Designing a minibinder against a DUF4376 protein

The target is a DUF4376 domain-containing protein from Pseudomonadota.

Target sequence: MYAKSVGKWFQTDDATRLQYLALALESVTGGFKKPINWKTMDNSFLMLTPELLREIMQAMHDDEQADFINAEKHKAAMLKSENPLEYDYSGGWTANYEQSAAELEEAEK

Starting binder: GKLKKLLKKAKKLLKRAGARSKKVVKFVLKRISKFLEKNPDVDEEVLAELLQLIKWAARFGFTKAALFAYVAEAVLEIAEESEREQ

All structures and effects on binding described here are computed predictions, untested by experiment.

1. The first mutant carries W56L and F60L. Binder W56, in helix 3, rests on target M57 and H61, while binder F60, in a loop, covers target D14, R17 and L18 and hydrogen-bonds to R17 through its backbone. Against the start, the mutant is predicted to bind more weakly. No reliable complex emerges, perhaps because leucine cannot fill the space of one or both aromatic rings. The start remains the working design.

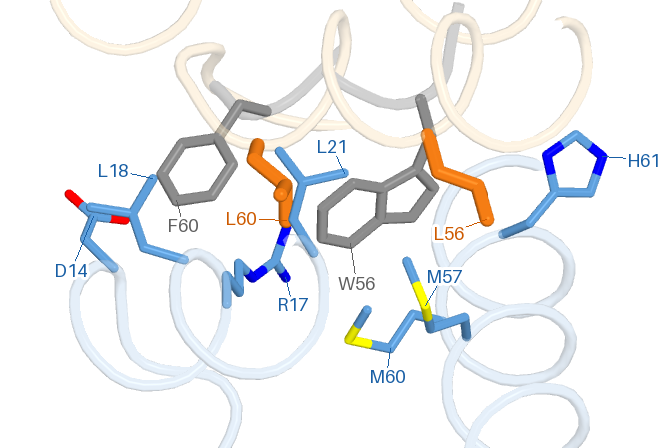
W56L and F60L near target D14, R17, L18, M57 and H61, with old side chains gray, new ones orange and target residues blue. Only one of the repeated predictions is pictured each time, with dashes for its possible hydrogen bonds; only those that persist from model to model count as bonds in the text.

2. Next come R31K, L67E and L76R. Binder R31, in helix 2, touches target L25 and pairs with E26. In helix 4, L67 lies against target D67, F68, A71 and W93, whereas L76 has no steady partner. With these edits, the complex is expected to form less readily, and they are dropped. The binder's placement becomes uncertain; a plausible cause is a carboxylate set among aromatic rings and beside the target's acidic D67.

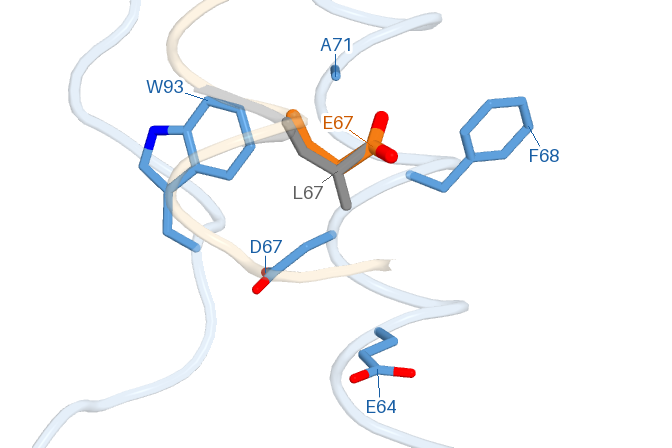
L67E beside target D67, F68, A71 and W93.

3. V28I alters a helix 2 residue touching target L21, and V75Q a helix 4 residue touching target M78, L85 and Y89. Here the edits greatly raise predicted binding, and both enter the working design. I28 now reaches target L25 as well. Q75 keeps the valine's neighbors and hydrogen-bonds to the target backbone at P84, L85 and Y87. An amide can both donate and accept such bonds, which probably suits this exposed main chain, although the two edits' shares cannot be separated.

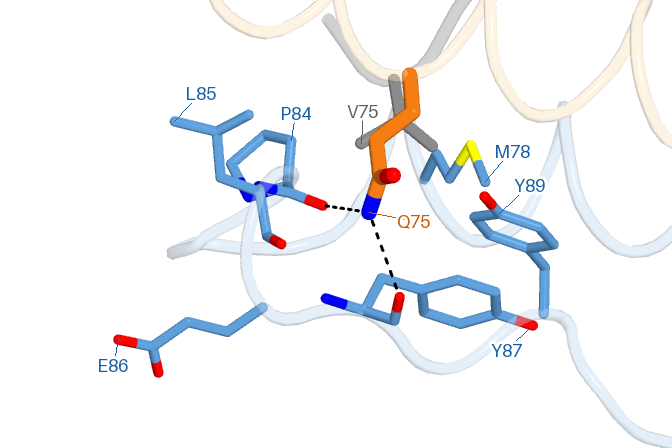
V75Q among target M78, P84, L85, Y87 and Y89.

4. I28D and R31N change helix 2, where I28 meets target L21 and L25, and R31 also meets L25. They leave a much weaker predicted binder and are discarded. N31 still reaches target L25, but D28 only grazes the leucines, and binder F60 loses its backbone bond to target R17. A short, charged side chain is probably a poor partner for this greasy patch.

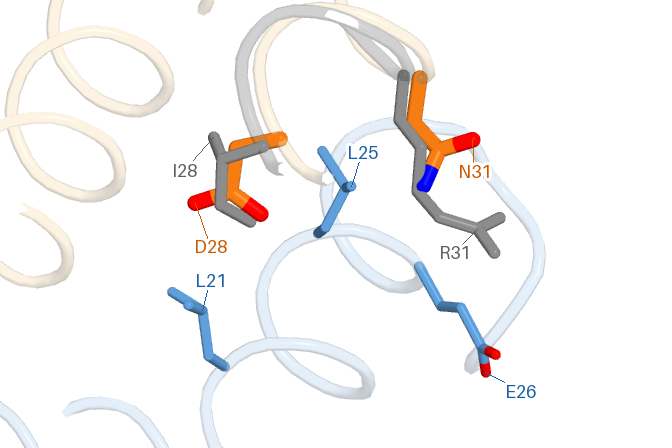
I28D and R31N facing target L21, L25 and E26.

5. I28V restores the original residue opposite target L21 and L25, and F60M replaces the ring over target D14, R17 and L18. The mutant is modeled to bind less tightly than the working design, which stays. Both new residues touch only target L21, and the backbone bond to R17 disappears. Flexible methionine seems a poor substitute for a flat ring, though the shorter valine may also cost something.

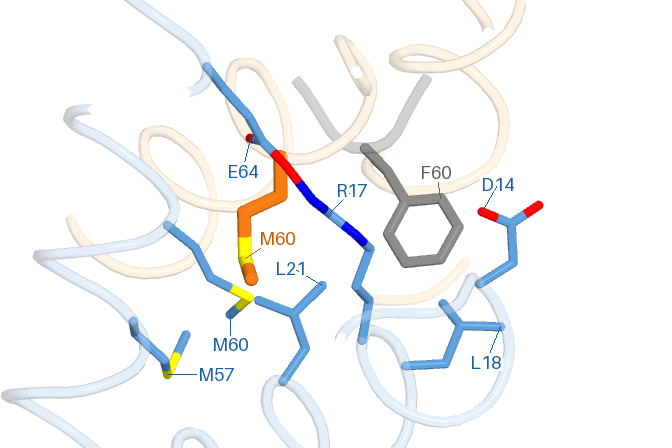
F60M near target D14, R17, L18 and L21.

6. L53Q and A57D fall in helix 3, where L53 sits against target L21, A24 and L25, and A57 just brushes L21. If the binder takes both, its complex is predicted to form far less readily, so neither is kept. No dependable arrangement is found. Burying an amide and a charge against nonpolar side chains likely costs hydration and offers little in return.

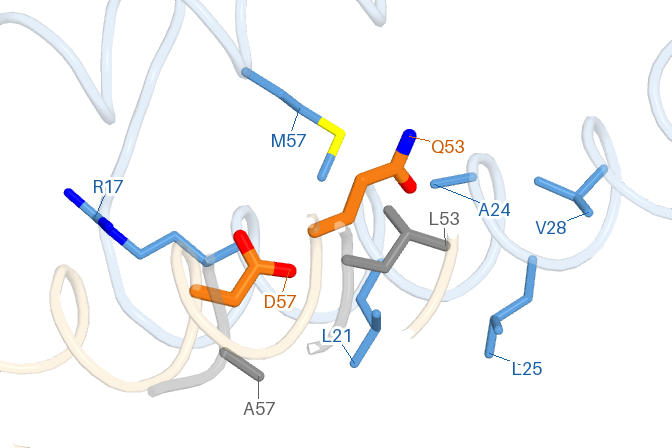
L53Q and A57D opposite target L21, A24 and L25.

7. F35M changes a helix 2 contact with target T29, and F62R a loop residue that scarcely reaches target E64. The pair raises computed binding and is carried forward. M35 keeps its partner, while R62 lies along target E64 and F68 and forms a salt bridge with E64, as binder R59 now does too. Charge complementarity is the likeliest gain, although neither edit is tested alone.

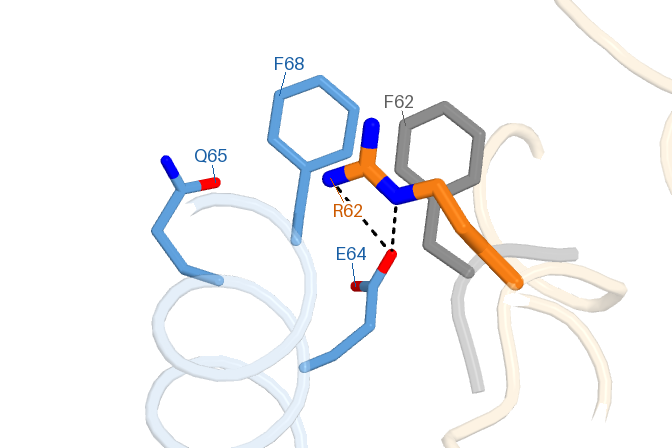
F62R beside target E64, Q65 and F68.

8. This mutant combines V24A and M35F in helix 2 with L53V. Binder V24 touches target L18, M35 touches T29, and L53 touches L21, A24 and L25. The edits yield a stronger predicted binder, the new working design. A24 of the binder only skims target L21, F35 retains T29, and V53 gives up L21. Binder F27, W56 and A57 gain contact with target A22, A24 and L21, respectively, though some contacts elsewhere lapse. Smaller side chains may let the helices settle closer.

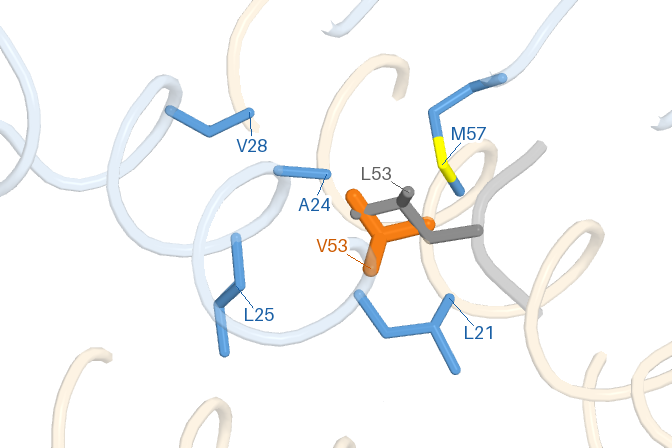
L53V facing target L21, A24 and L25.

9. F35L accompanies V71L and A74S in helix 4. Binder F35 meets target T29, V71 nestles among target A71, Y89 and W93, and A74 meets target K75. Compared with the working design, the mutant is predicted to bind far more weakly and is set aside. L35 and S74 keep their partners and L71 adds target H74, K75 and M78, but binder R62 loses its salt bridge. The larger leucine may shift the binder, so added contacts need not mean better fit.

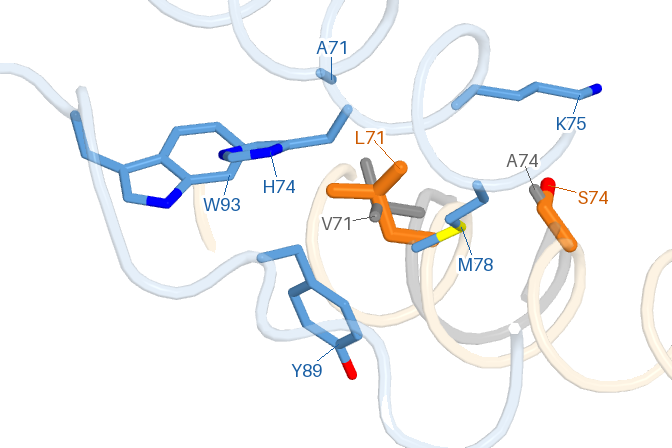
V71L and A74S among target A71, H74, K75, M78, Y89 and W93.

10. F68Y, V71Y and A72I alter helix 4 residues that all touch target Y89; F68 and V71 also touch target W93. With these changes the complex is expected to form much less readily, and the working design stands. The model cannot place the mutant with confidence. All three side chains grow, so crowding against the target's rings is a reasonable guess.

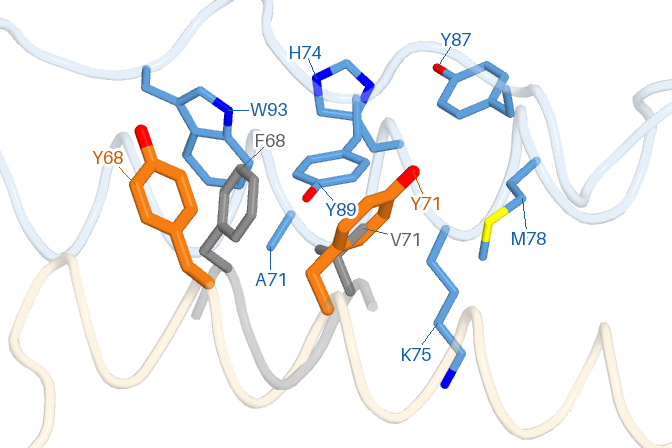
F68Y and V71Y near target A71, Y89 and W93.

11. W56Y replaces the indole lying on target A24 and M57, and Q75L the amide bonded to the backbone of target P84, L85 and Y87. Here the edits sharply lower predicted binding and are dropped. No trustworthy structure results. Leucine's side chain cannot make the glutamine's hydrogen bonds, which probably matters, but the smaller ring at 56 may contribute.

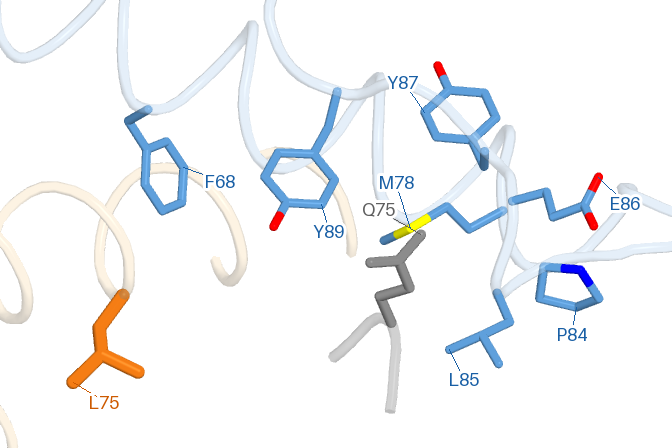
Q75L, laid onto the working design's pose, near target M78, P84, L85, Y87 and Y89.

12. E49M and L50Y change helix 3 neighbors that both touch target V28. They leave the binder much weaker in prediction and are not retained. M49 still meets target V28, and Y50 spreads over target L25, V28 and T29. These contacts do not explain the loss.

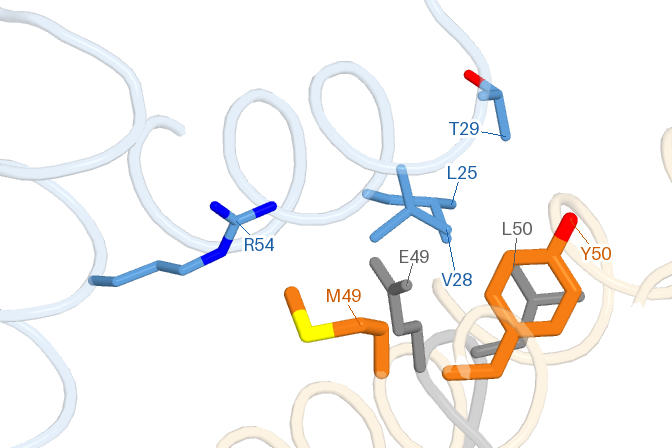
E49M and L50Y beside target L25, V28, T29 and R54.

13. E49R and V71L come with I78R in helix 4. Binder E49 touches target V28; V71 touches target A71, Y89 and W93; and I78 touches target M78, L79 and P84. The mutant is computed to bind far less tightly, so the working design is unchanged. Both arginines hydrogen-bond to the target backbone, but R49 lies near the target's like-charged R54. L71 again reaches target H74 and K75, while binder A72 loses target Y89. Repulsion, crowding or a charge on a nonpolar patch could each be responsible.

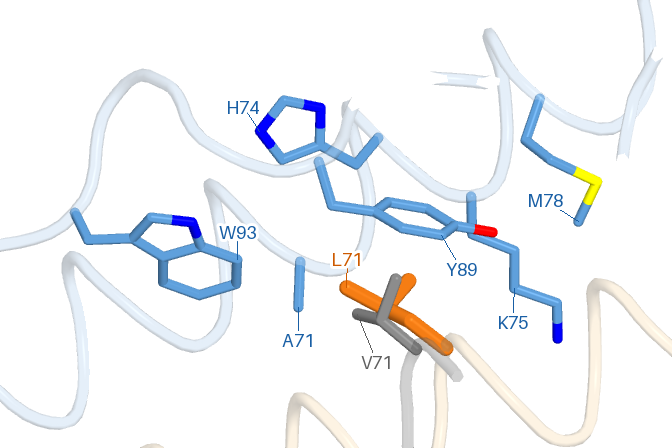
V71L among target A71, H74, K75, Y89 and W93.

14. L50K changes a contact with target V28, and V71F the contact with target A71, Y89 and W93. Given both edits, the complex is predicted to form far less readily, and neither is adopted. Its geometry is unresolved. The result fits limited room at binder position 71, though lysine may also suit target V28 poorly.

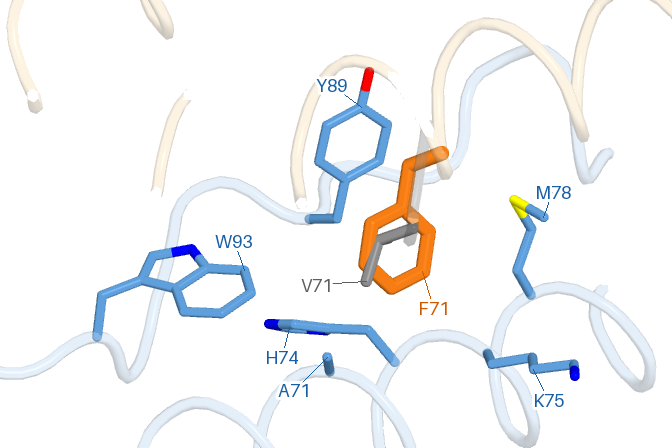
V71F near target A71, H74, Y89 and W93.

15. V53H and R59T in helix 3 join A79M in helix 4. Binder V53 rests on target A24 and L25, R59 bonds to target H61 and pairs with E64, and A79 touches target L85. Together the edits greatly lower modeled binding and are discarded. H53 hydrogen-bonds to the backbone of target A24 and L25, T59 hydrogen-bonds to target E64, and M79 keeps its partner. However, binder L50 and W56 lose target V28 and A24. Disturbed packing and the missing salt bridge may outweigh the new bonds.

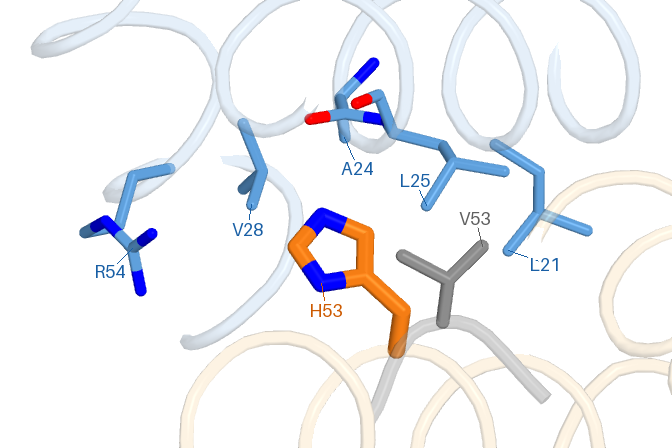
V53H opposite target L21, A24, L25 and V28.

16. I28V, F35H and R59Q alter the binder's contacts with target L21 and L25, with T29, and with H61 and E64, respectively. They make a weaker predicted binder and are not kept. V28 and H35 retain their partners, and Q59 still bonds to target H61 but cannot form the salt bridge. The lost charge is a plausible cause, though not an isolated one.

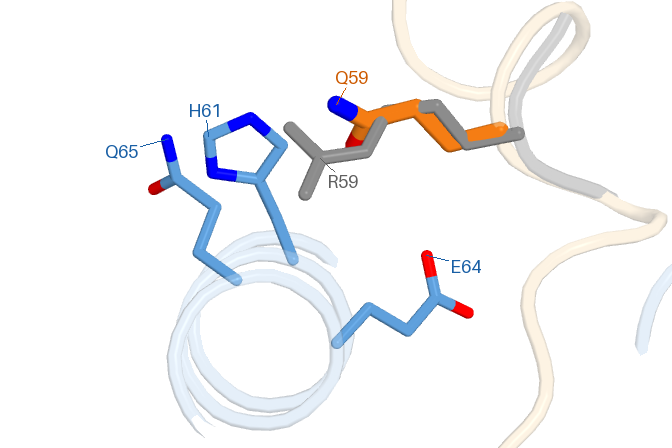
R59Q beside target H61, E64 and Q65.

The best design overall is mutant 8, predicted to bind far better than the start, with a confidently modeled interface. It carries V24A, V28I, L53V, F62R and V75Q, position 35 having returned to phenylalanine.

Final binder: GKLKKLLKKAKKLLKRAGARSKKAVKFILKRISKFLEKNPDVDEEVLAELLQVIKWAARFGRTKAALFAYVAEAQLEIAEESEREQ

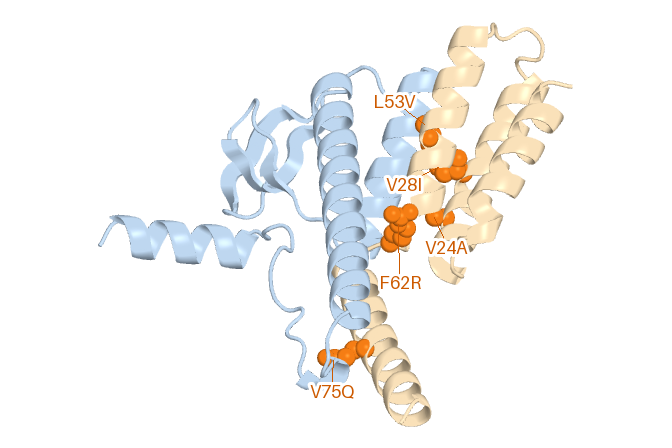
The whole final complex, with the target pale blue, the binder pale orange and side chains that differ from the start as orange spheres.

Because every mutant combines edits, preferences at single positions are inferences. Against the target's stretch from L21 to T29, the predictions favor a nonpolar binder face built from I28, F35, L50, a compact V53 and a small A57. They favor keeping the binder's aromatic W56 on target M57 and F60 over target R17 and L18, with arginines at 59 and 62 to pair with target E64. On helix 4, they favor L67, F68 and a small V71 against the target's aromatic surface around Y89 and W93, I78 on target M78 and L79, and glutamine at 75 to bond with the target backbone. They disfavor charges at binder positions 28, 57 and 67, a positive charge near target R54, and anything bulkier than valine at 71, even when it adds contacts.